The target is a C_GCAxxG_C_C family redox protein from Bacillota.

Target sequence: MENTTRAEQAVEYKRKCNCAQAVLLAFAPELGKSKEELMAVSSGFGSGMGGMEGTCGAFCGAVMALGMLNKSDKPSKMIAKDMMQEFKEMSGATICGDLKGIKTGKMLCSCDDCVRHGVEVLEKRLAEL

Starting nanobody, numbered sequentially along the chain: EVQLLESGGGEVQPGGSLRLSCAASGFTVSDDWMHWYRQAPGKQREWVSTIDSDGGTLYAESVKGRFTISRDNAKNTLYLQMSSLRAEDTAVYYCARTPNSGDLERVWGQGTLVTVKP

Modelled complex:
Amino acid sequence: MENTTRAEQAVEYKRKCNCAQAVLLAFAPELGKSKEELMAVSSGFGSGMGGMEGTCGAFCGAVMALGMLNKSDKPSKMIAKDMMQEFKEMSGATICGDLKGIKTGKMLCSCDDCVRHGVEVLEKRLAEL
Amino acid sequence: EVQLLESGGGEVQPGGSLRLSCAASGFTVSDDWMHWYRQAPGKQREWVSTIDSDGGTLYAESVKGRFTISRDNAKNTLYLQMSSLRAEDTAVYYCARTPNSGDLERVWGQGTLVTVKP
């Protein structure tokens, strides 16, 4: 059997859905929600919320999963703030259009790597809780 | 090896139409984000349109309602249907790919010239 990390599982999901859906589905075993529910709630976040001007969908998917998994007394928005800084350092930006280099013509982070980074920053924070 | 080959440029009168093509090899156009850019003489290259891997389309404000991006997966080809052309649309048009992989290097075609006559 293939020894696949959660980040690579999310990249596999990305072949068939958007970045937010892919990251969220990679946490489905812990979330206890149907695939249909997870797909629906995350559906509007692809392609920087449809216009490339929004926050990376992969990061948004990680934040959605965080909100459902955070059982600690630390506010999810404070955890997400730290996650966003780390995601930015790993990926080069937070906004979809910037990551894909729409204005510059130079991509900072591929969609697959953004998905990996979203999963990884969430996993790190969950392990610290 | 990834290659992109633009074609379909030419001279057209204001209000006219052209259809640009971008033949792709070395990858599947439906798997990646595909884009059109243009560069007018003496200006910076500017984004024109994108089709994402889910088939969603996006347009620069300057072309919205006049240009339509599409692809033909069977021919592995990206298209830009341009209508209501204006003098300011005169430029070399390039197609481009944003891959899903970790490869950050962007591949560009050689471009195809569109000239809208005064």

All structures here, and all judgments of whether a change strengthens, weakens or maintains binding, come from computation rather than measurement.

The first variant carries T98S in the binder's CDR3, where threonine rests against target M107. Predicted binding is improved, and the variant becomes the current lead. The serine only grazes target K100 and M107, while binder W33 gains a contact with target C111. Since serine is threonine minus a methyl group, a plausible reading is that space is tight here and a smaller residue lets its neighbours settle against the target.

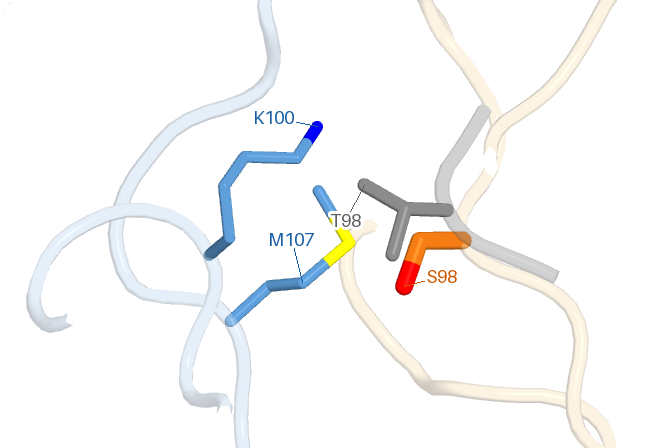
The T98S swap beside target K100 and M107, with the old side chain in gray, the new one in orange and target residues in blue. Dashes in these pictures mark polar contacts in a single prediction; some don't hold up in repeat predictions, and the text doesn't count them.

R106F, also in CDR3, replaces an arginine that hydrogen-bonds to the backbone of target K100 and lies against target G105. The predicted effect is positive, so the swap joins T98S in the current lead. Phenylalanine gives up the hydrogen bond but keeps the contact with G105 and adds one with target M107. A flat ring suits the exposed backbone of a glycine and the nonpolar side chain of a methionine, and this packing probably outweighs the lost polar bond.

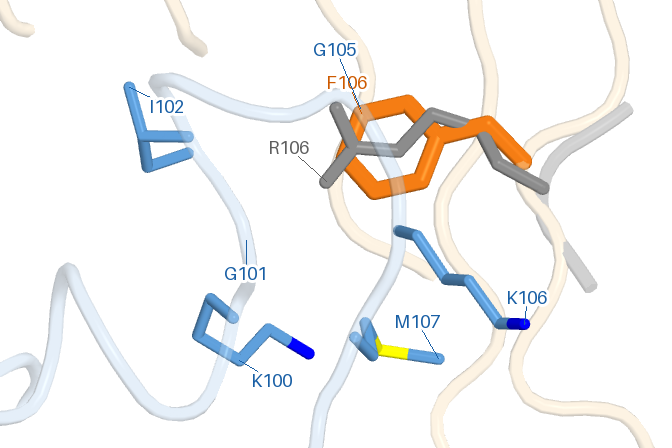
R106F with target K100, G105, K106 and M107.

In CDR2, S53D puts a negative charge in place of a serine that just brushes target K14. This improves predicted binding, and the current lead is now S53D/T98S/R106F. The aspartate forms a salt bridge with K14, turning a marginal contact into a pairing of opposite charges. That is the likely source of the gain, which comes even though binder N100 loses a backbone hydrogen bond with target C111.

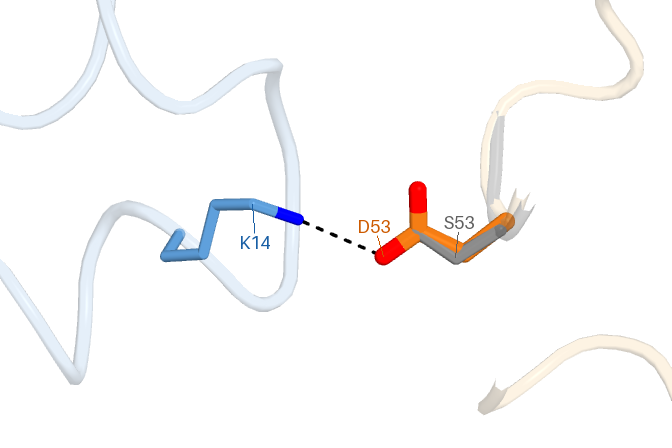
S53D next to target K14.

F106S exchanges the binder's phenylalanine, which in the current lead lies across target G105, K106 and M107, for a small polar residue. Predicted binding is reduced. Serine finds no lasting contact with the target, and the losses spread: binder S98 leaves target M107, binder L104 loses its backbone hydrogen bond with that methionine, and binder E105 stops packing against target K106. The ring thus appears to help hold the surrounding loop in place.

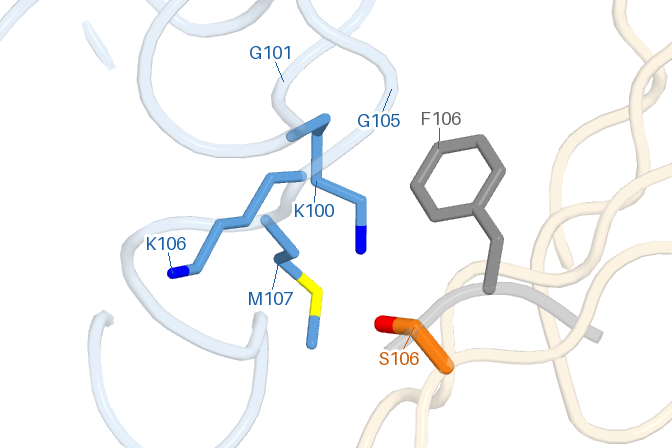
F106S beside target G105, K106 and M107.

With S98F, a bulky aromatic group replaces the CDR3 serine, which now sits against target M107. The predicted effect is strongly negative. The phenylalanine makes only glancing contact with target K100, G101 and I102. Binder P99 loses its packing against M107, binder L104 its backbone bond to the same residue, and binder S101 its contact with target D112. Although binder N100 regains its bond with target C111, the pattern suggests that the ring does not fit and displaces CDR3.

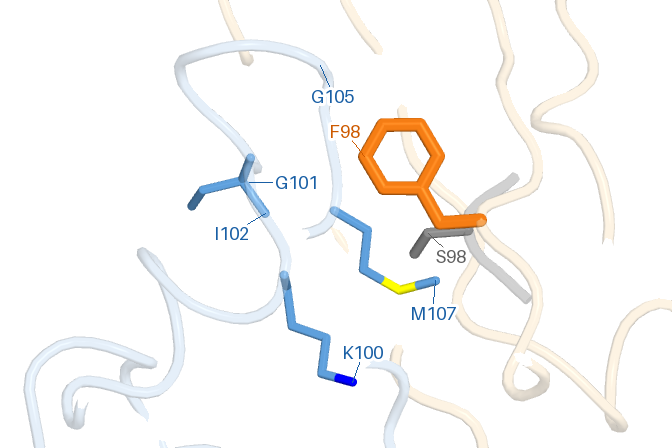
S98F among target K100, G101, I102 and M107.

N100F alters a CDR3 asparagine whose backbone hydrogen-bonds to target S110 and to the backbone of target D112. The swap reduces predicted binding. Both bonds disappear, leaving the phenylalanine to skim target S110, C111 and D112, and binder E105 loses its packing and salt bridge with target K106. Backbone bonds can depend on the side chain, which influences where the main chain lies, and the ring probably moves this segment out of alignment.

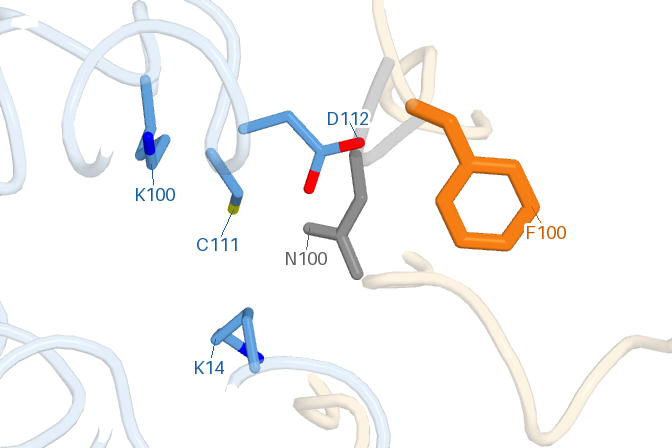
N100F with target K14, K100, C111 and D112.

In CDR1, W33Y substitutes a smaller aromatic residue for the tryptophan that contacts target S47, M52 and K100. Predicted binding falls below that of the current lead. Tyrosine still meets M52 and K100 and forms a hydrogen bond to S47, and binder N100 gains contact with target C111. However, binder W47 parts from target M52, and binder E105 no longer packs against target K106. The new hydrogen bond seems not to make up for the broad surface of the indole.

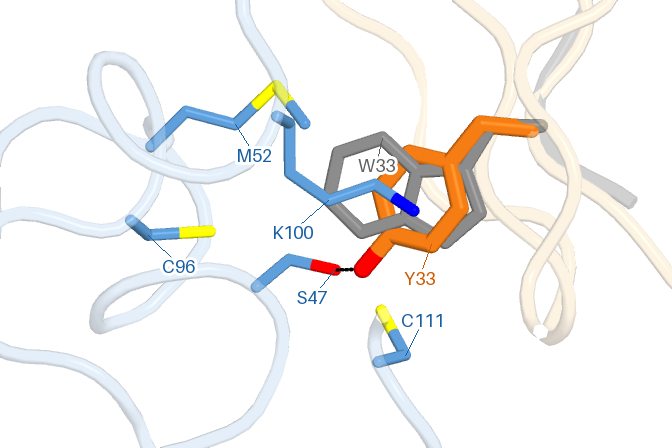
W33Y surrounded by target S47, M52, C96 and K100.

S98K introduces a long, positively charged side chain where the binder's serine touches target M107. Predicted binding is greatly reduced. The lysine does lie against target K100 and M107, but binder P99 loses M107, binder F106 loses target K106, and binder N100 trades its bond to target S110 for one to C111. The nearby positive charge of target K100 may add a penalty. Crowding is the simpler inference, since it would also explain why threonine and phenylalanine fare worse than serine.

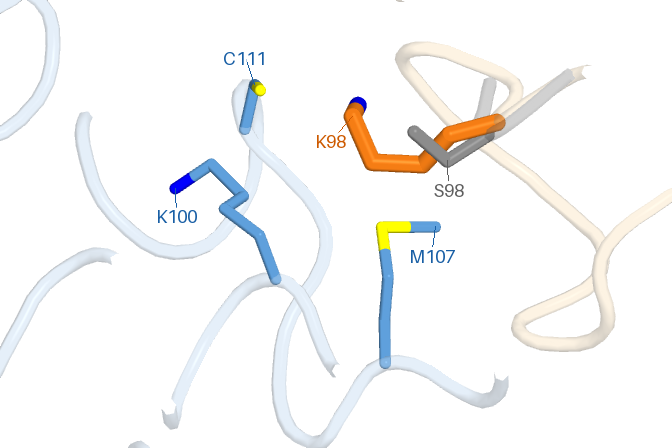
S98K near target K100, M107 and C111.

D53L replaces the CDR2 aspartate, salt-bridged to target K14, with a nonpolar residue of similar branched shape. Here the predicted effect is negative. Leucine hardly reaches the lysine and has no charge to offer it. In CDR3, binder N100 bonds to target C111 in place of S110, and binder L104 and E105 each give up an interaction. The comparison suggests that charge, more than shape, is what makes aspartate useful here.

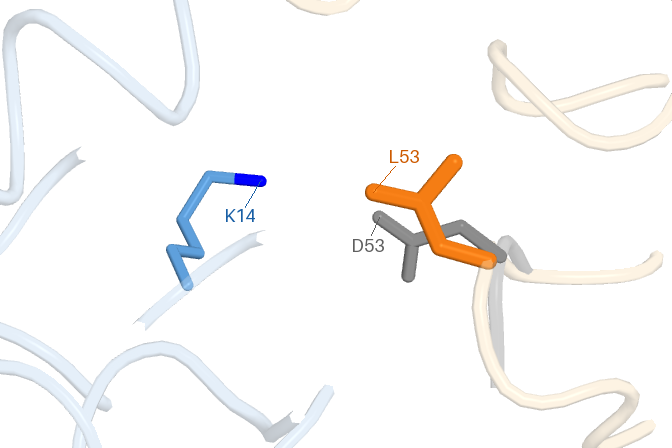
D53L alongside target K14.

D53Y exchanges the same aspartate, the partner of target K14, for a large aromatic residue with a hydroxyl group. A large reduction in predicted binding follows. The salt bridge is gone, and the tyrosine makes only faint contact with target N18 and C19. Other losses include the packing of binder W47 against target M52 and the bond from binder N100 to target S110. Tyrosine may cost more than leucine because it adds poorly accommodated bulk to the loss of charge.

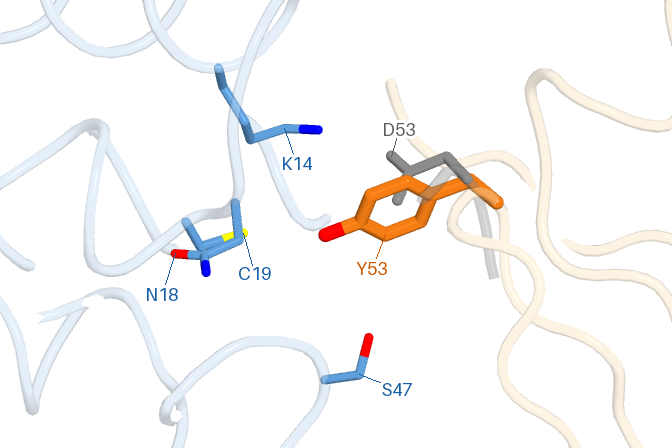
D53Y with target K14, N18, C19 and S47.

N100L puts a nonpolar residue of roughly the same size in place of the CDR3 asparagine, whose backbone bonds to target S110 and D112. The variant has reduced predicted binding. Leucine loses the bond to S110 but keeps the one with D112, and it both bonds to the backbone of target C111 and packs against that residue. These contacts do not clearly explain the result, although loss of the S110 bond is shared with N100F.

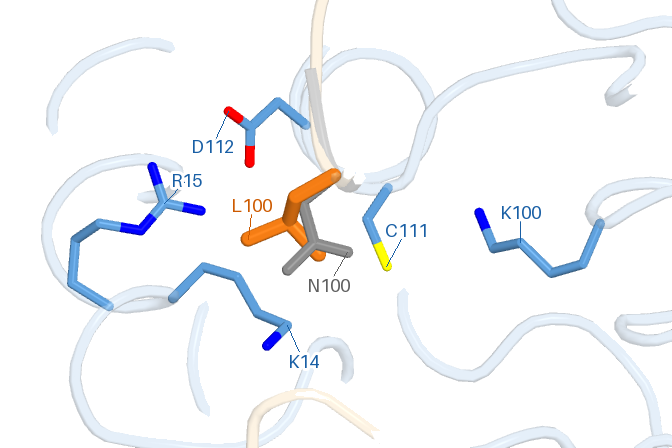
N100L near target K14, R15, C111 and D112.

F106L keeps the binder position hydrophobic while removing the ring that spans target G105, K106 and M107. Its predicted effect is negative. Leucine touches G105 alone. With arginine, serine and leucine all ranking below phenylalanine, neither length nor hydrophobicity seems sufficient. This patch of the target appears to favor a flat surface wide enough to cover the glycine and reach the methionine.

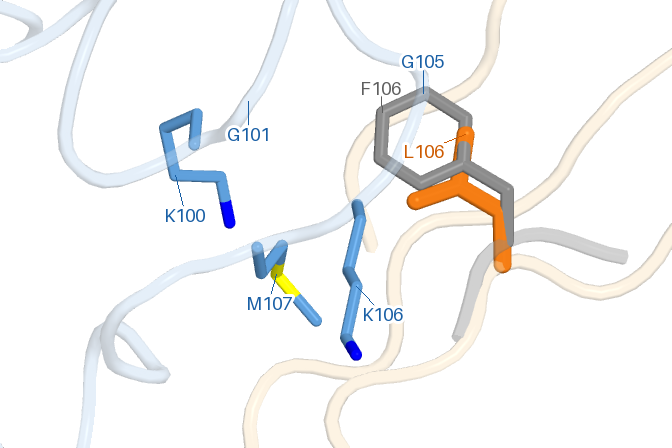
F106L against target G105, K106 and M107.

In CDR2, L58W enlarges a leucine that rests on target G51 and M52. Predicted binding is essentially unchanged, so the current lead keeps its leucine. Tryptophan retains those contacts and extends to target S47 and G50. The wider footprint brings no evident benefit, perhaps because binding depends little on the side chain at this position.

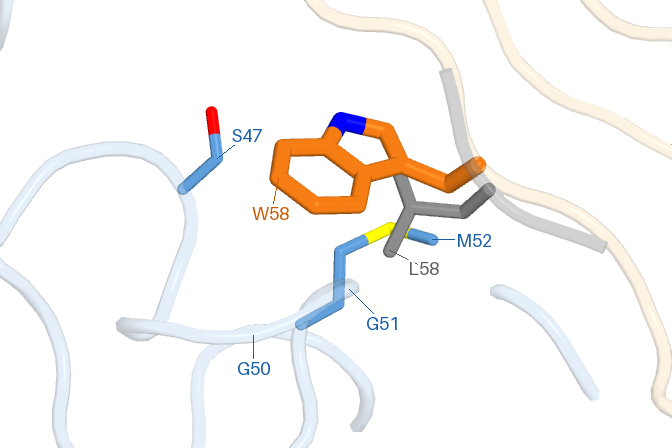
L58W with target S47, G50, G51 and M52.

E105D shortens a CDR3 glutamate that both lies along target K106 and forms a salt bridge with it. The predicted effect is about neutral, and the swap is not carried forward. Aspartate loses the packing but preserves the salt bridge, while binder N100 adds a backbone bond with target C111. Either acid can apparently reach the flexible lysine. Because the swap conserves the charge, it does not show how much the salt bridge itself is worth.

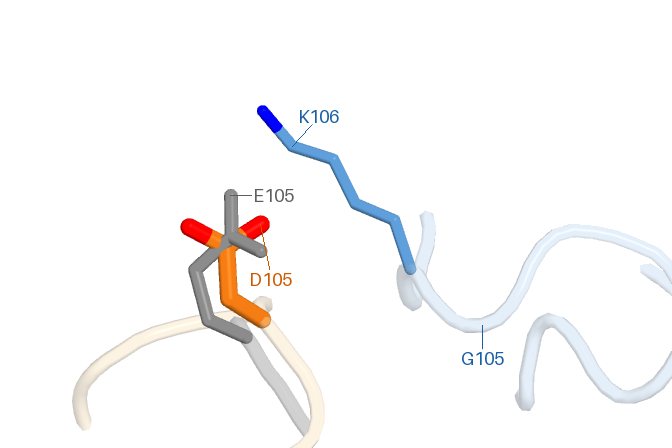
E105D beside target G105 and K106.

L58D places a short acidic residue where the binder's leucine meets target G51 and M52. This leaves predicted binding about the same, and the current lead stands. Aspartate maintains both contacts, binder T50 comes against target M52, and binder N100 bonds to the backbone of target C111. When residues as different as leucine, tryptophan and aspartate perform alike, the position is probably a tolerant one.

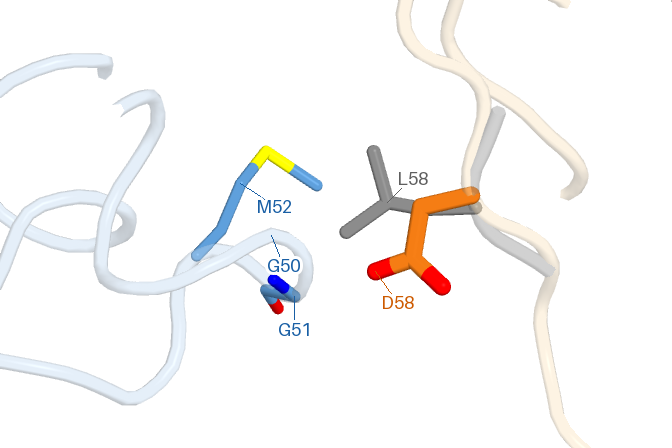
L58D next to target G50, G51 and M52.

W33M swaps the rigid CDR1 tryptophan, in contact with target S47, M52 and K100, for a flexible nonpolar chain. Predicted binding is reduced. Methionine reaches M52 and K100 but not S47. As with tyrosine, binder N100 gains contact with target C111 while binder W47 loses target M52, and binder L104 and E105 also lose interactions. A slender side chain presumably cannot fill the space that the indole occupies.

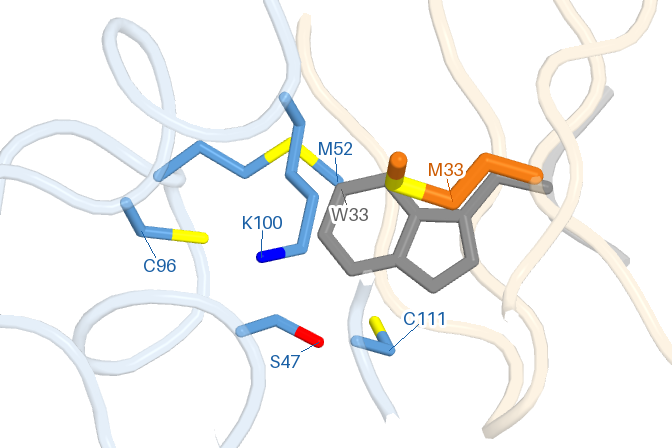
W33M among target S47, M52, C96 and K100.

W33D sets a small, negatively charged residue in place of that tryptophan and its contacts with target S47, M52 and K100. The predicted effect is negative. Aspartate forms a salt bridge with K100 but gives up the tryptophan's packing. Elsewhere, binder L58 picks up target S47 and binder F106 picks up target G101, while both E105 and F106 of the binder stop packing against target K106. A charge pair that helps at binder position 53, where it replaces a marginal contact, seems a poor exchange here for a broad aromatic surface.

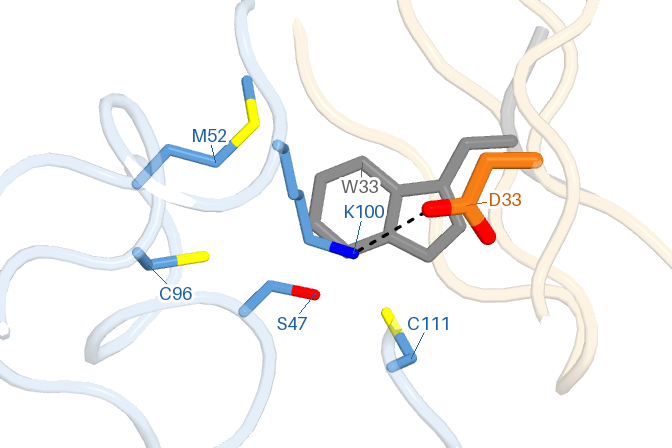
W33D with target S47, M52, K100 and C111.

The best design overall is S53D/T98S/R106F. Its predicted binding is greatly improved over that of the starting nanobody, and its interface is modelled with moderate confidence.

Final sequence: EVQLLESGGGEVQPGGSLRLSCAASGFTVSDDWMHWYRQAPGKQREWVSTIDDDGGTLYAESVKGRFTISRDNAKNTLYLQMSSLRAEDTAVYYCARSPNSGDLEFVWGQGTLVTVKP

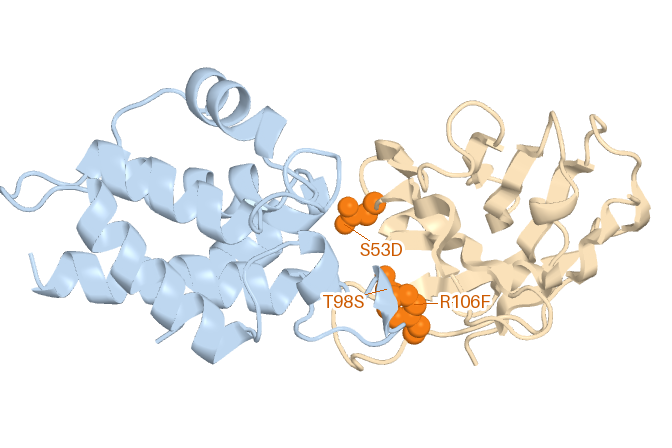
The whole final complex, with the target in pale blue, the binder in pale orange and the side chains changed by S53D/T98S/R106F as orange spheres.

The predictions favor a binder that brings broad aromatic side chains to this target: tryptophan at position 33, against target S47, M52 and K100, and phenylalanine at position 106, across target G105, K106 and M107. They also favor aspartate at binder position 53 to pair with target K14, a residue as small as serine at 98 beside target M107, and asparagine at 100, where the binder's backbone bonds to target S110 and D112. Binder position 105 accepts either acid opposite target K106, and position 58 tolerates very different side chains.

Further contacts support the modelled interface, though no swap tests them. In the binder's framework, Y37 hydrogen-bonds to the backbone of target I102, and W47 lies against target M52 and I102. Binder D52 bonds to target S47, binder P99 and S101 touch target M107 and D112 respectively, and binder L104 runs along target M107 to S110.

The predictions weigh most heavily against a large residue at binder position 98 and a bulky aromatic in place of the acid at 53. They also disfavor leucine at 53, smaller replacements for the aromatics at 33 and 106, and hydrophobic replacements for the asparagine at 100, even when the new residue makes contacts of its own.